Side-chain substitutions in a minibinder against a KaiC-like domain

The starting design is a 67-residue minibinder that lays two helices against a helical surface of its target, a KaiC-like domain-containing protein from Methanomicrobiaceae. All structures and binding effects described here come from computer modelling, and none has been measured.

Target sequence: MASIDEILAGGDAGLVVLAETSAEVFQDCTPDLVRKLTEKEYNVVIITINNPSTILKKSYIKSGIDVEKVFFIDSITKYALGGLPEDKDESMYFINQPGSLTDIGIELNKSFARLGGQKVCVIIDSINTMLIYTPSQTLIKFIHFLSNKLRLLHYLGVYICINGSIDPLLTNQLKSLSDEFIKL

Starting design: SPPKTAEELLEIIESLLEMYEFFKPMADEDAASGDDDGRAAAEEFIASLRRLIRRFLRDYLRELRRQ

This is the structural model for those sequences.
């Protein structure tokens, strides 16, 4: 089983990673992952459904992460607040509804155009929270689409899931779509 | 936020078409196989893509006429 450090040491990406974490460390593993990626010169595009991007960014700043390389596709804040947060900035791209795969796809393509020629990692934070809003078979098809696109663009993808929280059959489908499976 | 330019609308349409071209064959395969759970969800997603493509295409054409 590879680690994230081994994957990053291997050089050029075009890999899709299913990253399993436990409920105990879930809060801590994402800042650590983002730090390692930015230290390796990746621009990080985070699709967040569970946490508002303003809260994540404050956490990343406090953790010493190079946030100039971090961008958010925030699918929850507009839905939760009924509007945009006052402390938003240009790194944050807000989607009207959680689980809108079409809006996520549009914002991802905008990010890819803006970041063209640079190292990019797309993080899904998290598969578990996407499943709250998206039927599993539709999500699987979208993950297939995204994975193929990331591979063709030579980008890295990291899809975060919590151990034991997802139907094992669905986990096996996600593993089959992934190039690597790691534990964080 | 600012009104979308014709180029921005075209980029959105291209993104939706890309997803449609990828999802449509898989939805057709589900229909042929008789997978009822997957078929219903896929059909709803395809219908959403088609509706959005029509909407943004109309907005794009309107923007071209305004220019």
């Amino acid at each position: 089983m590879a680690s994230i450090d081994e994957i990053l040491a291997g050089g050029d990406a075009g890999l899709v990673v299913l990253a399993e974490t436990s409920a105990e460390v879930f809060q801590d593993c994402t800042p650590d992952l983002v730090r390692k990626l930015t230290e390796k010169e990746y621009n990080v595009v985070i699709i967040t459904i569970n946490n508002p991007s303003t809260i994540l960014k404050k956490s990343y700043i406090k953790s010493g992460i190079d946030v100039e390389k971090v961008f958010f596709i925030d699918s929850i804040t507009k839905y939760a607040l009924g509007g945009l947060p006052e402390d938003k900035d240009e790194s944050m791209y807000f989607i009207n509804q959680p689980g809108s795969l079409t809006d996520i796809g549009i914002e991802l393509n905008k990010s890819f155009a803006r970041l063209g020629g640079q190292k990019v990692c797309v993080i899904i934070d998290s598969i578990n929270t996407m499943l709250i809003y998206t039927p599993s078979q539709t999500l699987i098809k979208f993950i297939h689409f995204l994975s193929n696109k990331l591979r063709l663009l030579h980008y890295l993808g990291v899809y975060i899931c919590i151990n034991g929280s997802i139907d094992p059959l669905l986990t096996n489908q996600l593993k089959s779509l992934s190039d690597e499976f790691i534990k964080l | 936020s600012p009104p979308k330019t014709a180029e921005e609308l075209l980029e959105i349409i291209e993104s939706l078409l890309e997803m449609y071209e990828f999802f449509k064959p898989m939805a057709d395969e589900d229909a042929a196989s008789g997978d009822d759970d997957g078929r219903a969800a896929a059909e709803e997603f395809i219908a959403s893509l088609r509706r959005l493509i029509r909407r943004f295409l109309r907005d794009y054409l309107r923007e071209l006429r305004r220019q």

The binder's first helix runs from the target's Ile106 and Asn109 across Phe145 to Lys141, making mostly nonpolar contacts along with salt bridges to Lys149 and Lys141. Its second helix rests on the target's Leu101, Thr102 and Thr138. Each mutant is built from, and compared with, the best design so far, called the incumbent. Substituted residues always belong to the binder.

The first mutant changes Glu18 to Leu and Phe22 to Trp. Glu18 hydrogen-bonds to the target's Asn109, touches Phe145 and forms the Lys149 salt bridge, while Phe22 lies against His144 and Phe145. The mutant scores far below the incumbent, with no reliable placement on the target. Leucine cannot make glutamate's polar bonds and tryptophan may be too bulky, but the two effects cannot be separated.

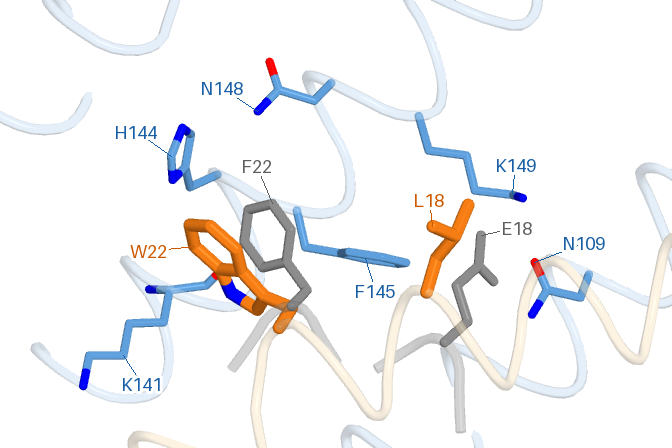
Phe22 to Trp and Glu18 to Leu near the target's Asn109, His144, Phe145 and Lys149, with old side chains gray, new ones orange and target residues blue. Each close-up shows one of several predicted models, with close polar atoms joined by dashes; some don't hold up in repeat predictions, and the text doesn't count them.

Leu16 to Ile is next paired with Phe23 to Leu. Leu16 touches the target's Ile106, and Phe23 sits among Lys141, Phe142 and Phe145. Computed binding drops sharply, leaving the binder's position uncertain. Both replacements are hydrophobic, so shape may be at issue, whether isoleucine's branching near the backbone or the loss of a broad ring.

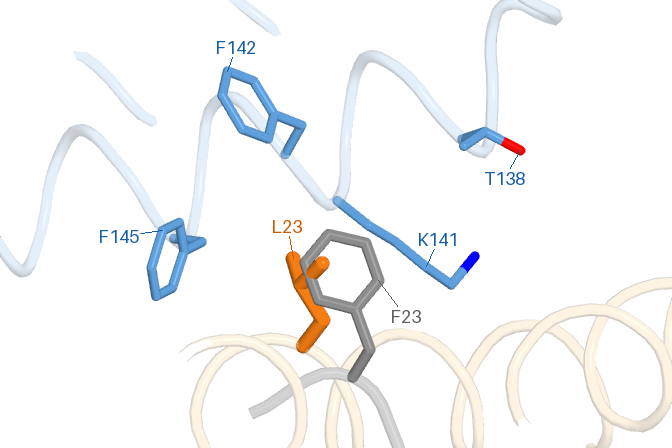
Phe23 to Leu, overlaid on the earlier pose, near the target's Lys141, Phe142 and Phe145.

Another mutant combines Met19 to His with Phe45 to Tyr. Met19 contacts the target's Thr102, Gly105 and Phe145, and Phe45 covers Leu101, Thr102 and Thr138. This pair scores far lower and yields no dependable complex. Each substitution brings a polar group into largely nonpolar packing, where it may lack a hydrogen-bond partner.

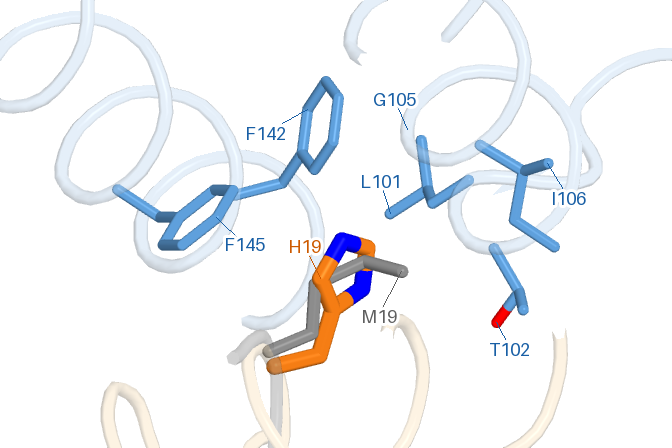
Met19 to His near the target's Thr102, Gly105 and Phe145.

Leu16 to Met and Met19 to Leu exchange the residues that meet the target's Ile106 and the patch around Gly105. Computed binding falls steeply, and no clear pose emerges. As the composition is unchanged, the placement of each side chain appears to matter.

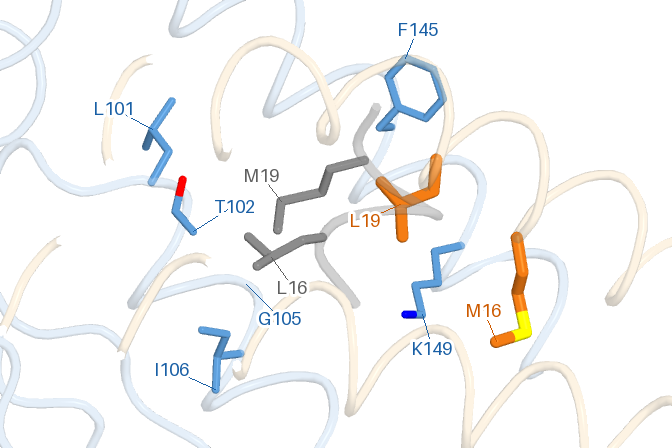
Met19 to Leu and Leu16 to Met near the target's Thr102, Gly105, Ile106 and Phe145.

Leu16 to Met is then tested alone, altering the contact with the target's Ile106. It scores far below the incumbent, again without a trustworthy pose. This substitution could therefore account for the preceding result, leaving the effect of Leu19 unknown. Leucine's compact fork may fit here better than a longer, more flexible chain.

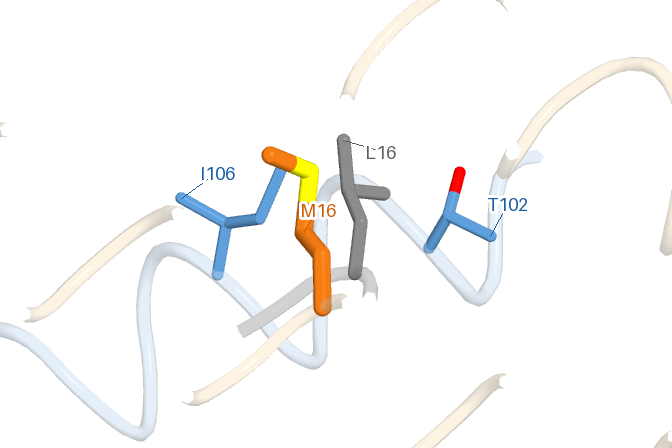
Leu16 to Met beside the target's Thr102 and Ile106.

On the second helix, Phe45 to Tyr is combined with Leu49 to Glu; both original residues touch the target's Thr102. Computed binding goes far down, and the model cannot place the binder with confidence. The added hydroxyl, the added charge or both may be costly to shield from water.

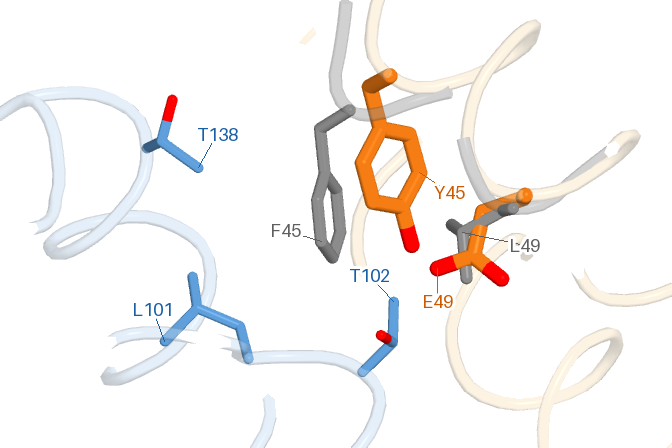
Phe45 to Tyr and Leu49 to Glu, overlaid on the earlier pose, near the target's Leu101, Thr102 and Thr138.

Leu16 to Gln and Glu18 to Leu replace the residues facing the target's Ile106 and Lys149, respectively. The mutant scores far lower, with its pose unresolved. A polar group now faces a hydrophobic partner and a hydrophobic group faces a charge, and either mismatch could be responsible.

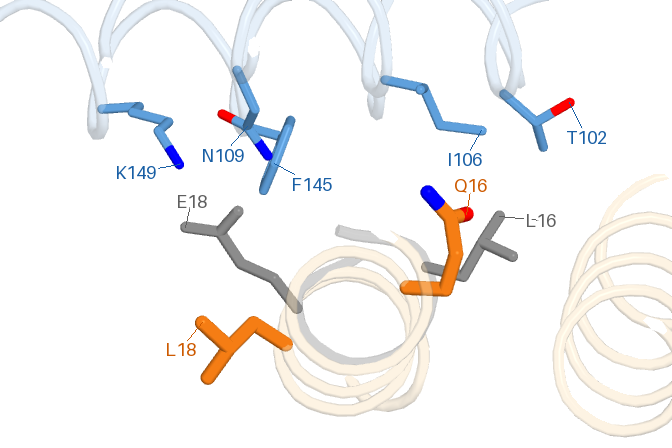
Glu18 to Leu and Leu16 to Gln, overlaid on the earlier pose, near the target's Ile106, Asn109 and Lys149.

Ser15 to Phe replaces a small residue that touches the target's Ile106 and hydrogen-bonds to Asn109. Computed binding goes up, and this mutant becomes the incumbent. The ring keeps both neighbours and also reaches Gly105, Phe145 and Lys149, while the binder's Phe56 gains contact with Ile106 and Met19 shifts from Thr102 toward Phe142. Glycine's lack of a side chain probably leaves room for the ring, whose packing seems to outweigh the lost hydrogen bonds from Ser15 and Glu18 to Asn109.

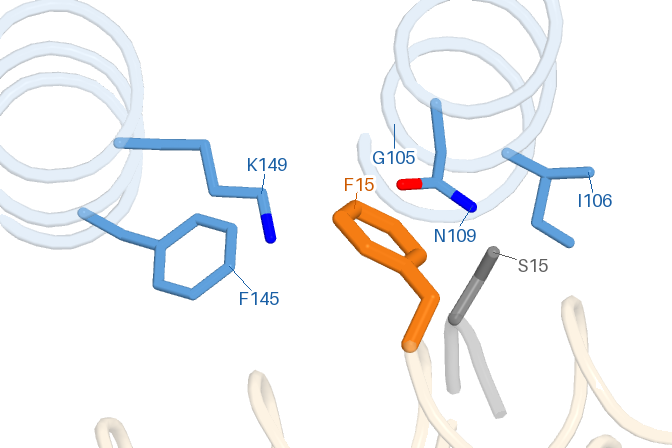
Ser15 to Phe among the target's Gly105, Ile106, Asn109, Phe145 and Lys149.

With Phe15 in place, Leu49 to Asn alters a residue lying against the target's Thr102. It scores below the incumbent. Asparagine only grazes Thr102, and the binder's Phe45 loses contact with Thr138, suggesting that a polar residue here supports the second helix's packing less well.

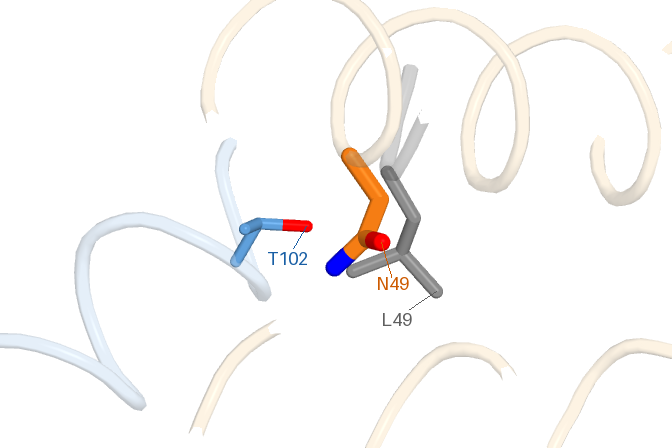
Leu49 to Asn beside the target's Thr102.

Thr5 to Ser changes a loop residue with no persistent target contact. Computed binding is essentially unchanged, and the incumbent stays. Serine makes no lasting contact either, as expected for a conservative change away from the interface.

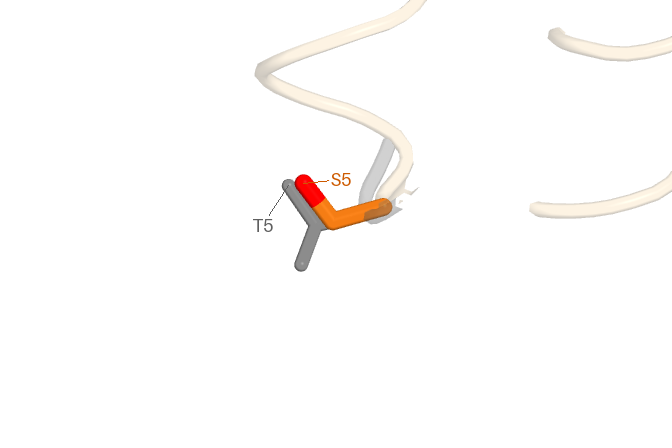
Thr5 to Ser, with no target residue near enough to draw.

Phe45 to Arg replaces the ring over the target's Leu101, Thr102 and Thr138. The mutant scores far below the incumbent and has no credible pose. Arginine probably puts charge into a site suited to nonpolar packing, close to the target's positive Lys141. Both earlier tyrosine mutants fit this reading, although neither isolates the position.

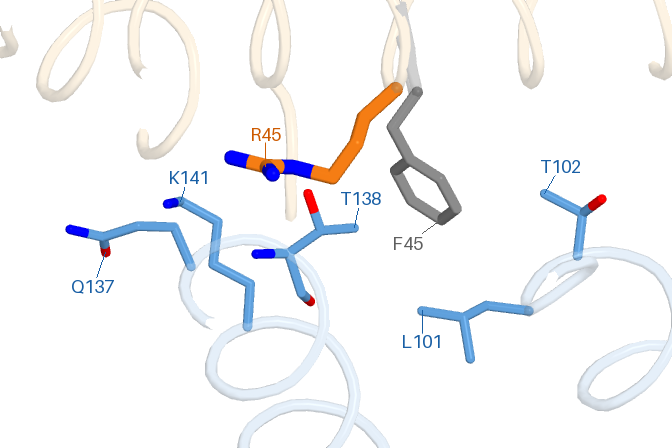
Phe45 to Arg, overlaid on the earlier pose, near the target's Leu101, Thr102, Thr138 and Lys141.

Glu18 to Val removes a side chain that, in the incumbent, touches the target's Phe145 and pairs with Lys149. Computed binding declines steeply, and the arrangement of the complex becomes uncertain. Loss of the salt bridge is a likely cause, consistent with both Leu18 mutants, though valine is also less favorable in a helix.

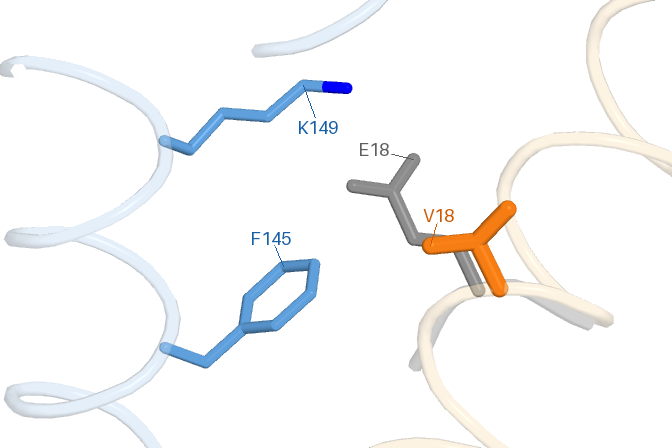
Glu18 to Val, overlaid on the earlier pose, beside the target's Phe145 and Lys149.

Arg50 to Lys comes together with Leu52 to Ala. Arg50 has no regular contact with the target, whereas Leu52 leans on Thr102. The pair scores far above the incumbent and takes its place. Lys50 stays clear of the target, and Ala52 scarcely reaches Thr102. Elsewhere, the binder's Ile12 gains contact with Lys110, Glu18 packs against Lys149 again and Ala41 moves from Pro135 to Gln137, while Met19 and Phe23 leave Phe142. A smaller residue at 52 may let the helices settle differently, but neither substitution is tested alone.

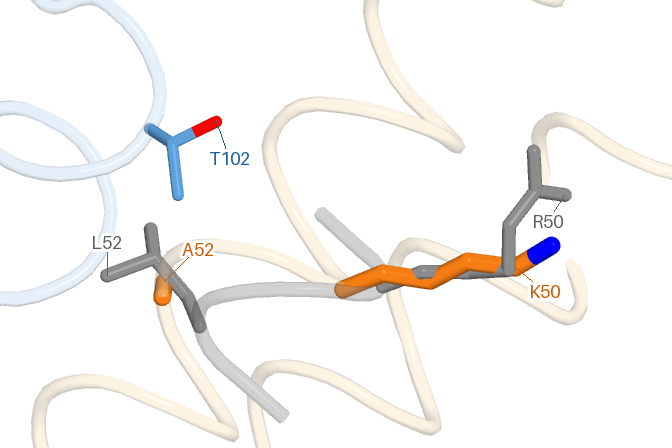
Leu52 to Ala and Arg50 to Lys, with the target's Thr102.

On this new background, Met26 to Tyr replaces a side chain resting on the target's Lys141 and His144. Computed binding goes down by a large margin. Tyrosine keeps the Lys141 contact and hydrogen-bonds to His144, but the binder's Ile12 loses Ile106 and Lys110. Replacing methionine's pliable nonpolar packing may shift the whole helix.

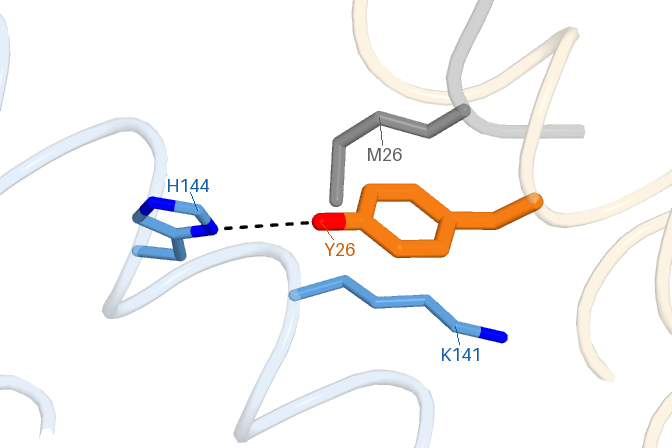
Met26 to Tyr beside the target's Lys141 and His144.

Met26 to Glu changes the same contact with Lys141 and His144, accompanied by Arg39 to Gln at a position with no stable target contact. The mutant scores far below the incumbent. Glu26 also touches Lys141 and hydrogen-bonds to His144, while the binder's Ile12 loses Ile106, Phe23 loses Phe145 and Ala41 loses Gln137. Gln39 remains off the interface but may still contribute. In both mutants at 26, a new hydrogen bond seems a poor exchange for lost packing.

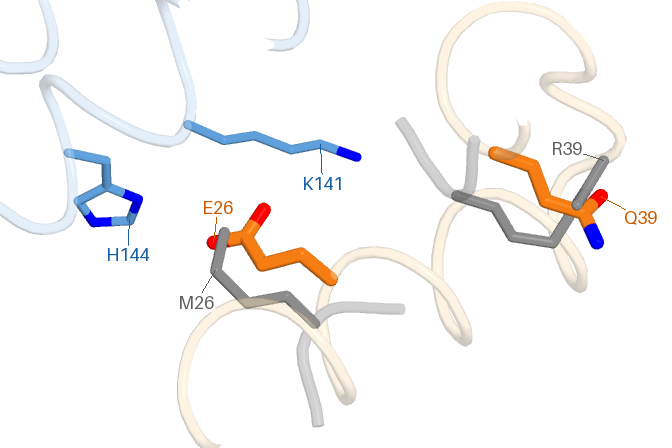
Met26 to Glu and Arg39 to Gln, with the target's Lys141 and His144.

The best design carries Ser15 to Phe, Arg50 to Lys and Leu52 to Ala. It scores far above the starting design, and its interface is predicted with confidence.

Final design: SPPKTAEELLEIIEFLLEMYEFFKPMADEDAASGDDDGRAAAEEFIASLKRAIRRFLRDYLRELRRQ

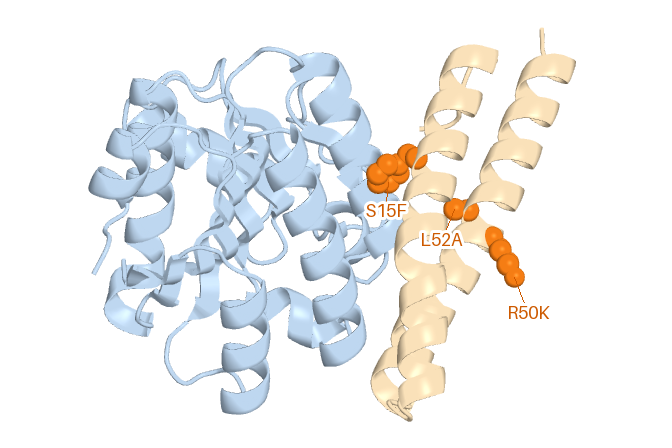
The whole final complex, with the target pale blue, the binder pale orange and side chains that differ from the start as orange spheres.

For this target, the predictions favor a nonpolar core flanked by salt bridges. The best-supported binder choices are Phe15 over the target's Gly105 and Phe145, Leu16 against Ile106, Met26 on Lys141 and His144, Phe45 over Leu101 and Thr138, and Glu18 opposite Lys149. Leucine is preferred to asparagine at 49, and Ala52 is favored in combination with Lys50. The binder's Met19, Phe22 and Phe23 also surround Phe145, though none is varied alone. Untested polar links join the binder's Asp30, Ser48 and Arg55 to the target's Lys141, Thr102 and Asp103, respectively. The predictions argue against placing polar or charged groups at 26, 45 or 49, removing the acid at 18, or treating hydrophobic side chains as interchangeable at 16.